Researcher: The target is the flagellar protein FliT from Caloramator. The site is a long, mostly helical surface of hydrophobic side chains bordered by polar ones, and the starting design is a 63-residue minibinder.

Target sequence: MDAFDILAQYKNISLEILKALSDDEFDNLDTLLDKRQALIDILNNKNKNQIKKIIEDLNLLELETKIQNLLNEKLQSLRNQLKNFNEKKSAAKAYTNKENLDSIFLNKKF

Starting binder: QEEEEEALEAAANGGLSPEERIQLLLRRLARTRRQWMKTRFIIMMLASGNVDDSEIERFLAAN

Predicted starting complex, target first:
Amino acid sequence: MDAFDILAQYKNISLEILKALSDDEFDNLDTLLDKRQALIDILNNKNKNQIKKIIEDLNLLELETKIQNLLNEKLQSLRNQLKNFNEKKSAAKAYTNKENLDSIFLNKKF
Amino acid sequence: QEEEEEALEAAANGGLSPEERIQLLLRRLARTRRQWMKTRFIIMMLASGNVDDSEIERFLAAN
């Protein structure tokens, strides 16, 4: 497998990662990333000047930036979901008069 | 009503609350991001054209 074939497969897997992130399908991401790493491991035996040119021609760094942005967006979305869930839990506690009295007492201790 | 049924189903189906499921997904995706960062570093170094194999291996060993 020559360097272009290796990096073309790397690009195709990177597009699969972007689609999986966009669809909130996280279960296979580790497998896709393992496949990308295996391709990079094969690449170590190839001409480095040729590799640089192919990376530029396929715009692979642009794809890495898109993956970075989308990964960070999905992590933030999950953090926001957790925050919203905790706010819903606190609102339910405030709804109960008995829970309100216990909440005031606990806040004083903290 | 539907929110109460969803919470009960989540607890019964996985033994995890919705909060615990979100925390599990966060932990998983953060690990995925760390794995992604390792491969990204290598591809960025190869794109620079100035990195030999020993520099790449030193980075991987430091992780």

Modeller: The structures and binding outcomes here are all computed, with no affinity measurements behind them. The binder lays its second helix along the site, from target F85 at one end, past L71 and L33, to I51 at the other.

Researcher: Hypothetically, would I22V/L26Y/T32I make the binder worse or better?

Modeller: Better, by prediction, so this mutant becomes the current lead. Binder V22 keeps target Q81 and L82 and adds L78 and F85. The Y26 ring extends its packing to target L75 and L82 and hydrogen-bonds to R79. I32 gives up threonine's bond to target D30 but stays against L29 and L33. Fuller hydrophobic coverage probably helps, though no single swap can be credited.

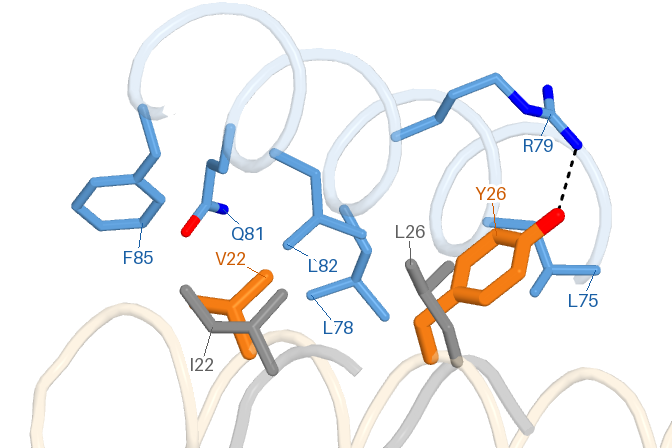
Binder swaps L26Y and I22V near target L75, L78, R79, L82 and F85, with old side chains gray, new ones orange and target residues blue. Only one of the repeated predictions is pictured each time, with dashes for its possible hydrogen bonds; a bond that most other predictions lack is treated as absent in the text.

Researcher: Is the W36L/L46F/D53S mutant a stronger binder than the current lead?

Modeller: No, it is predicted to be about equivalent, and the lead stays. Binder W36 touches target L33, I67, Q68 and L71 and bonds to E64, whereas leucine keeps only L33. F46 spreads from target I51 onto L43, K48 and I55, which may compensate. S53 makes no lasting contact.

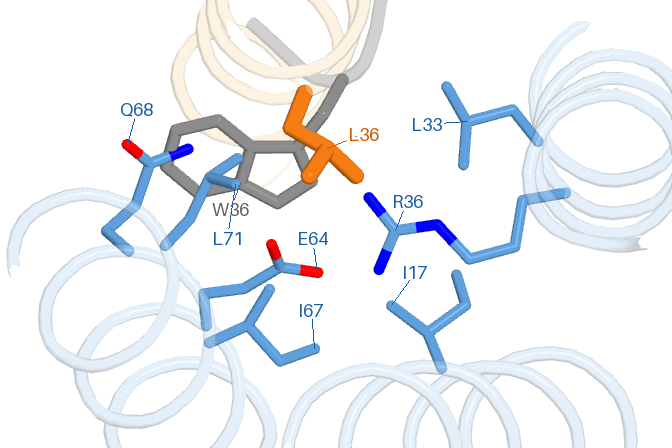
W36L amid target L33, E64, I67, Q68 and L71.

Researcher: What happens to affinity with E19F/K38E/L46M?

Modeller: Predicted affinity holds roughly steady. Binder F19 trades the salt bridge to target K89 for packing on L82, while keeping F85. M46 adds target L43 to I51, and position 38 hardly engages either way. The small gains and losses may cancel.

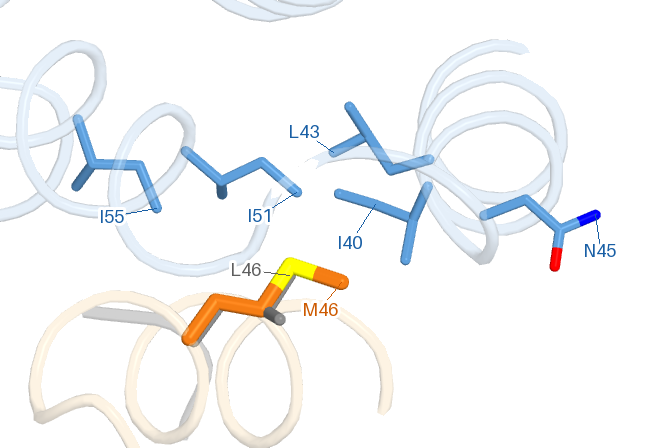
L46M beside target L43 and I51.

Researcher: Consider L46A/S48V/V51I. Does it raise, lower or preserve binding?

Modeller: It lowers predicted binding. Binder L46 rests on target I51, which alanine only grazes. Positions 48 and 51 have little contact before or after, so the shortened side chain at 46 is the likeliest cause.

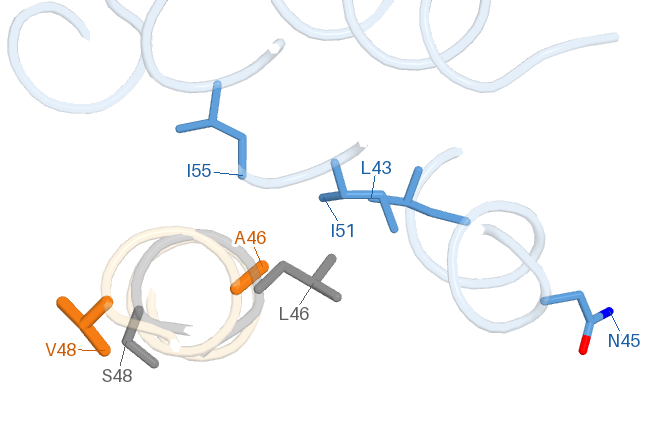
L46A and S48V near target L43, I51 and I55.

Researcher: Is binding gained or reduced with E19L/Q35S/I43K?

Modeller: Sharply reduced in the model, and the pose shifts. Binder K43 loses isoleucine's packing on target Y10, I55 and E64, plausibly because a charge suits that largely hydrophobic spot poorly. S35 also lets go of target L33 and D34, and L19 loses the K89 salt bridge, so the cost may be shared.

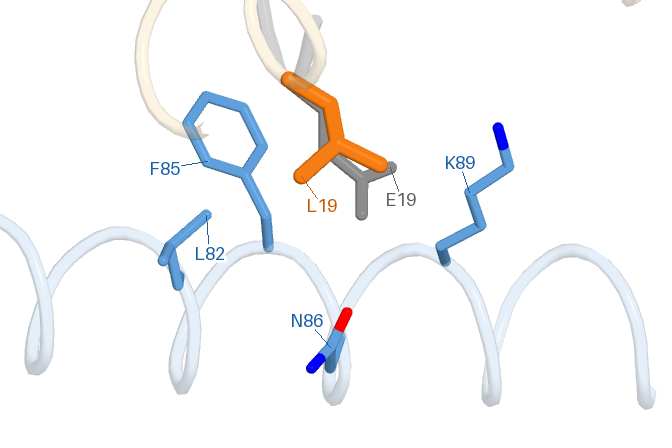
E19L near target F85 and K89.

Researcher: If P18D/R40K/V51E were adopted, would it be worth keeping?

Modeller: Not especially; expected binding barely changes. Binder D18 sits on target F85 as proline does. K40 stays against target E64 and adds a hydrogen bond to Q68, and E51 makes a backbone bond to target K48. Extra bonds at exposed edges may bring little because water competes for them.

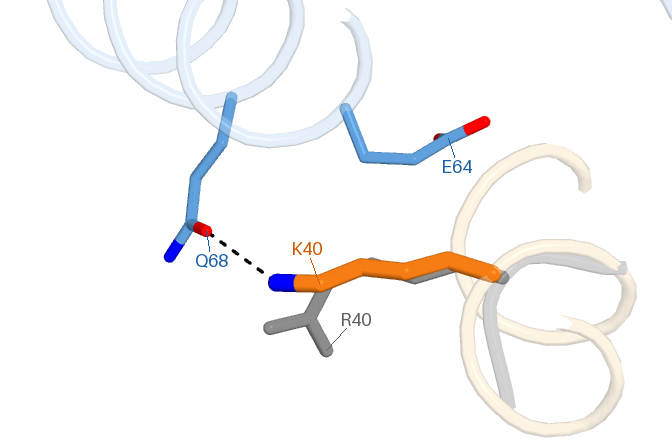
R40K beside target E64 and Q68.

Researcher: Would E19K/Y26W/I32P make the binder worse or better?

Modeller: Far worse, the prediction says. Proline at binder position 32 loses target L29 and, lacking a backbone NH, probably strains the helix. W26 reaches target I104 but leaves R79 and L82. K19 bonds to target N86 but forfeits the K89 salt bridge.

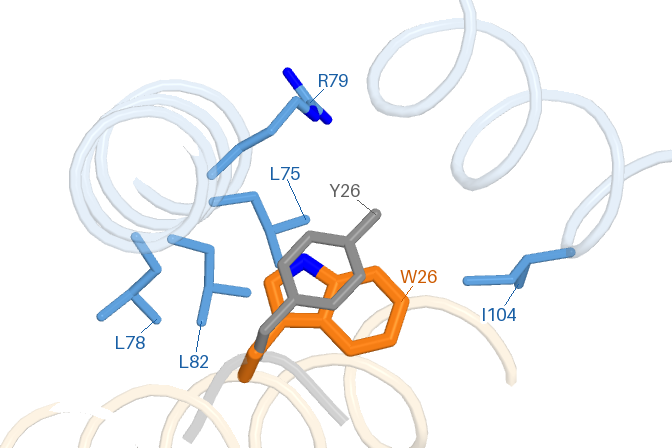
Y26W among target L75, L78, R79, L82 and I104.

Researcher: Does L29W/I43Y/M44Y bind more strongly than the current lead?

Modeller: No, it is modelled as weaker. Binder W29 adds target L21 and L78 to leucine's contacts, but nearby R28 loses its bonds to target D27. Y43 leaves target Y10 and I55, lying on L61 and E64, while Y44 has no steady partner. The large rings may fit poorly even where they touch more.

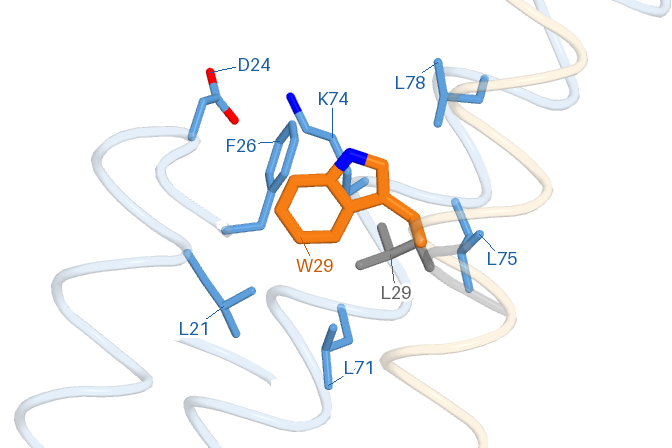
L29W among target L21, F26, L71, K74, L75 and L78.

Researcher: How does affinity respond to L29F/R31K/W36I?

Modeller: Computed affinity falls. Binder F29 adds target L78, and R28 again loses its bonds to target D27, hinting that a ring at 29 disturbs its neighbours. K31 also drops the salt bridge to target D30, and I36 keeps only L33 and I67, so the cause is not isolated.

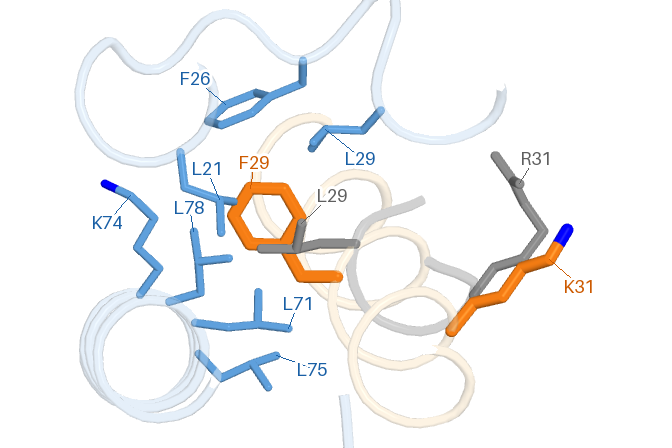
L29F and R31K near target F26, L29, L71, L75 and L78.

Researcher: Take R33Q/I43L/L46F. Is binding raised, lowered or preserved?

Modeller: Preserved, as predicted. Binder Q33 reproduces arginine's packing on target L71 and L75 and its bond to N72, so the charge looks dispensable. L43 retains target Y10, I55 and E64, suggesting another branched aliphatic residue fits. It and F46 both reach more of the target, without evident benefit.

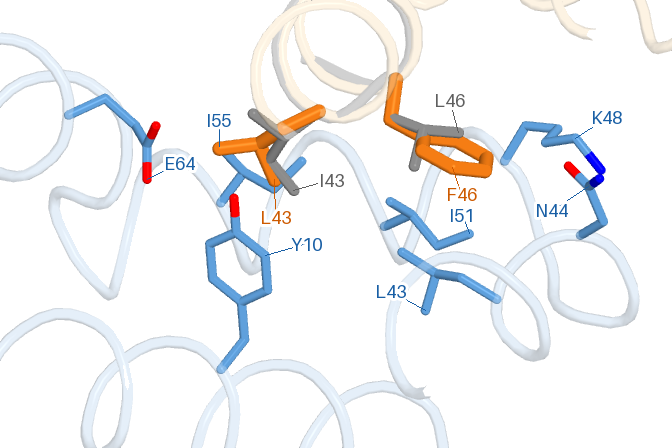
I43L and L46F near target Y10, L43, I51, I55 and E64.

Researcher: Does M37D/D53S/E57Q gain binding or reduce it?

Modeller: It gains predicted binding and becomes the current lead, keeping the earlier I22V/L26Y/T32I. The binder's third helix now engages: S53 hydrogen-bonds to the backbone of target L43 and N45, and Q57 bonds to the backbone of I40 and packs on D41. The acids they replace have no steady contact, and removing their charge may ease the approach to backbone carbonyls and D41. Binder D37 merely brushes target Q68, while W36 settles against I17 and R36. D53S makes no such bonds in the earlier mutant, so it probably depends on its companions.

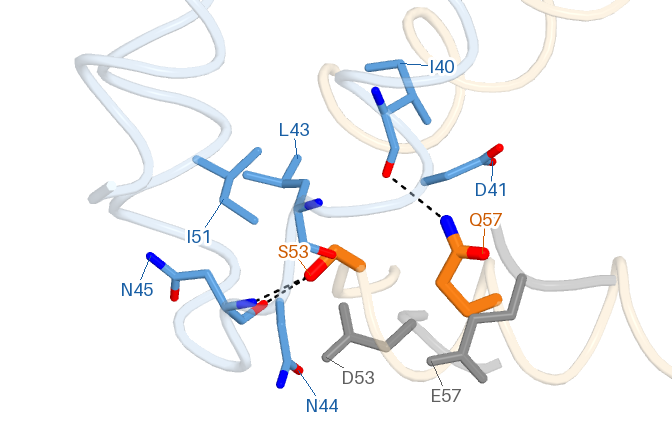
D53S and E57Q near target I40, D41, L43 and N45, with the old binder laid onto the new pose.

Researcher: Would E3R/E6M/R40I be worth adopting?

Modeller: No, modelled binding declines. Binder positions 3 and 6 stay clear of the target. In the current lead, R40 hydrogen-bonds to target Q68; isoleucine packs on E64 and Q68 but cannot make that bond. This polar patch seems to prefer arginine or lysine.

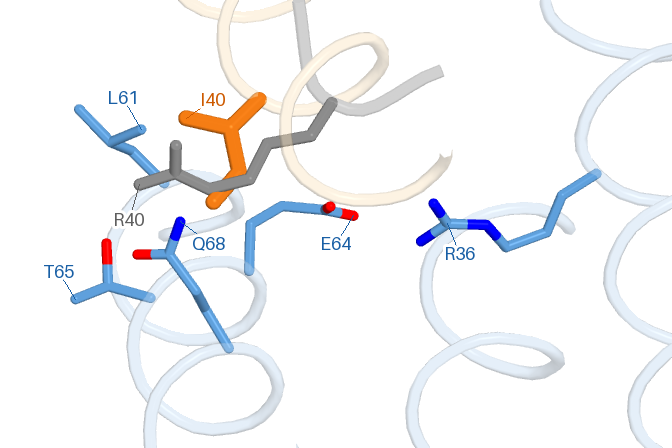
R40I beside target E64 and Q68.

Researcher: Hypothetically, is the binder worse or better with T39D/I43M/L46F?

Modeller: Worse, in the prediction. Binder D39 touches target I40 but loses threonine's packing on Y10 and R36 and its bond to Q37. M43 keeps target Y10 and I55 but leaves E64, and F46 broadens its contacts around I51. Binder W36 also loses target L33 and Q68's hydrogen bond, so the combination may unsettle the middle of the interface.

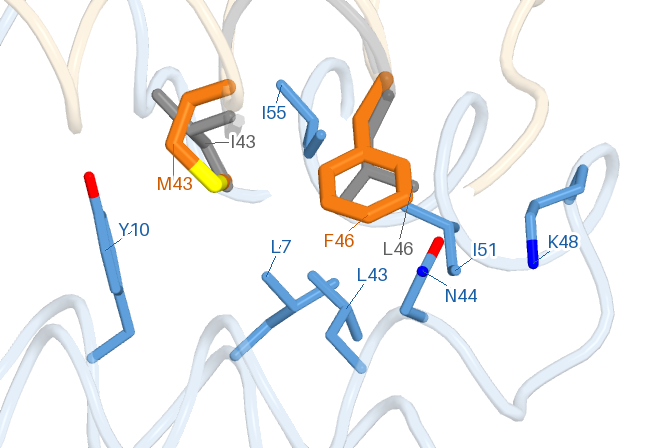
I43M and L46F near target Y10, L43, K48, I51 and I55.

Researcher: Is A30I/Q35F/I43Y stronger than the current lead?

Modeller: No, it is expected to be weaker, and the pose moves. Binder I30 gains packing on target L75, and F35 adds D34 to L33. Y43 bonds to target Q68 but again abandons Y10 and I55, suggesting the ring cannot sit where isoleucine does.

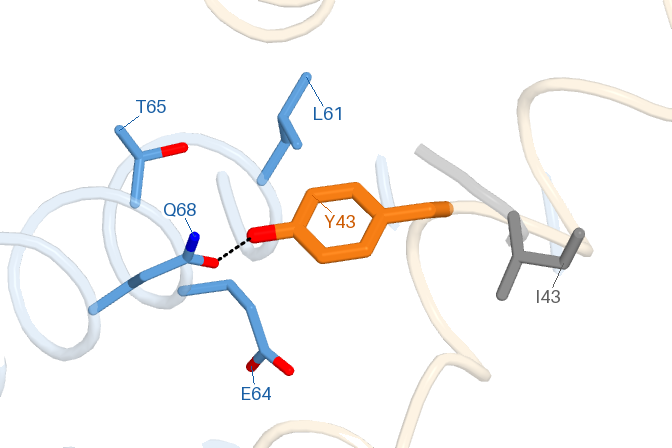
I43Y near target L61, E64 and Q68, with the old binder laid onto the new pose.

Researcher: What does W36L/T39D/L60I do to affinity?

Modeller: Computed affinity stays about level. Binder L36 keeps just target L33 and I67 from tryptophan's broad footprint. D39, however, forms a salt bridge with target R36, and I60 reaches Q37. These may offset the lost packing.

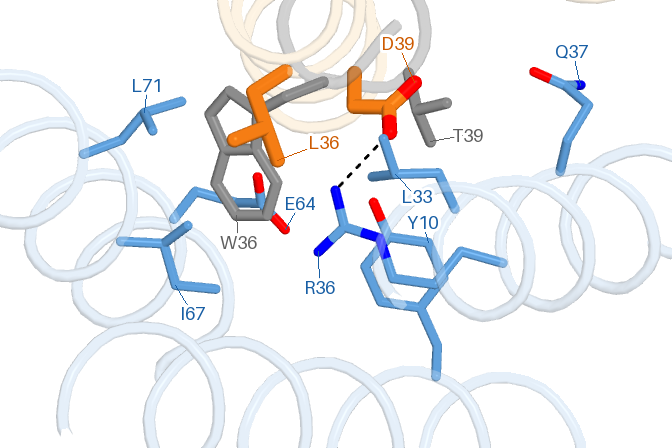
W36L and T39D near target L33, R36, Q37 and I67.

Researcher: Consider W36L/T39D/R40K. Does it raise, lower or preserve binding?

Modeller: It preserves predicted binding. Binder L36 holds target L33, I67 and L71, and K40 hydrogen-bonds to T65 and Q68. D39 again pairs with target R36 but lies near the like-charged E64, which may limit its value.

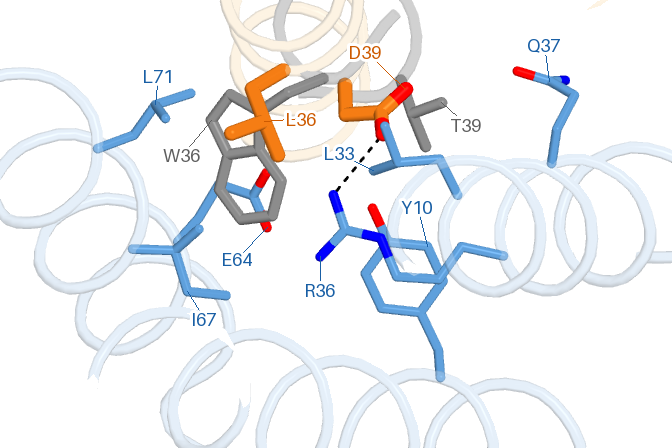
W36L and T39D near target L33, R36, E64, I67 and L71.

Researcher: Is binding gained or reduced with W36Y/T39Y/A47Y?

Modeller: Reduced, by prediction. Binder Y36 bonds to target E64 but loses I17 and L33, and Y39 leaves Y10 and R36. Y47 gains a bond to target E56, yet binder I42 and L46 come off target I40 and I51. The added bulk may prop the helix away from the surface.

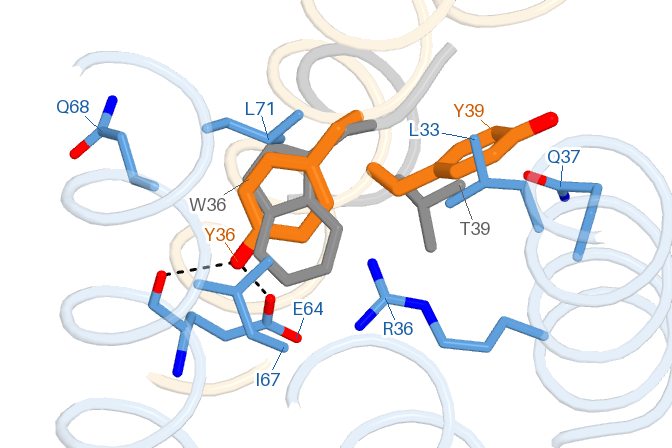
W36Y and T39Y near target L33, R36, Q37, E64 and L71.

Researcher: If E6R/T39D/D52T were adopted, would it be worth keeping?

Modeller: Not especially; modelled binding is much the same. Binder R6 stays off the target, and T52 exchanges target K46 for N45 while keeping K48. D39 only skims the target, with no salt bridge this time. The contacts don't explain why losing threonine's interactions costs so little.

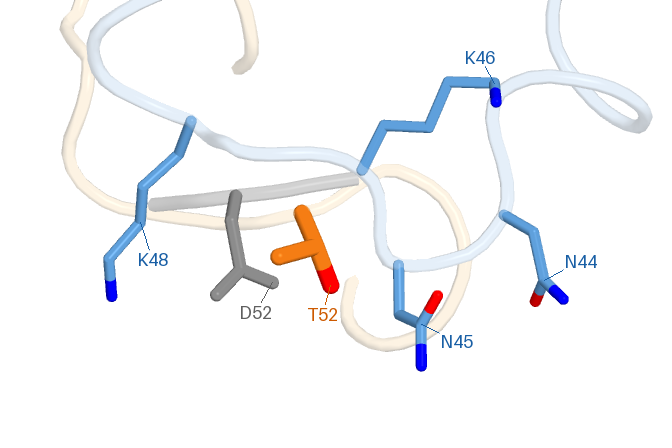
D52T near target N45, K46 and K48.

Researcher: Would W36L/I43Y/S53Y make the binder worse or better?

Modeller: Much worse, as computed. Binder Y43 keeps none of isoleucine's contacts and touches only target L61. Y53 rests on target N44 and loses serine's bonds to the L43 and N45 backbone. L36 shrinks to target L33 and I67, but that swap is tolerated in other mutants, so the tyrosines are the stronger suspects.

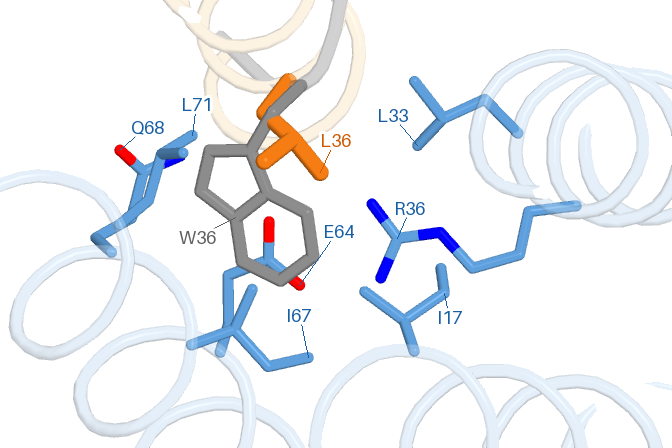
W36L amid target I17, L33, R36, I67 and L71.

Researcher: Which design is best overall?

Modeller: The current lead, carrying I22V/L26Y/T32I and M37D/D53S/E57Q. It is predicted to bind far better than the start, with a confidently modelled interface.

Final binder: QEEEEEALEAAANGGLSPEERVQLLYRRLARIRRQWDKTRFIIMMLASGNVDSSEIQRFLAAN

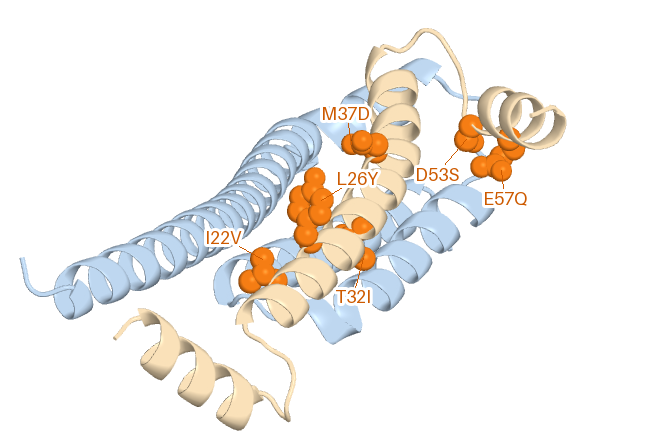
The whole final complex, with the target pale blue, the binder pale orange and side chains that differ from the start as orange spheres.

Researcher: What does this target want from a binder?

Modeller: The predictions favor a continuous hydrophobic face on the second helix. Binder V22 and Y26 cover the target from L75 to F85, L29 sits between target F26 and L71, and I32 meets target L29 and L33. W36 fills the centre, though leucine can serve alongside suitable partners. Binder position 43 favors isoleucine or leucine against target Y10 and I55, and 46 a sizeable hydrophobic residue on target I51.

Around that face, they favor hydrogen-bonding side chains: arginine or glutamine at binder 33 for target N72, arginine or lysine at 40 for target Q68, and neutral S53 and Q57 for the target backbone from I40 to N45.

They disfavor mutants with rings at binder 29, tyrosine or lysine at 43, proline at 32, alanine at 46 or tyrosine at 53. Every swap comes with others, so these preferences are inferences, best supported for avoiding tyrosine at 43.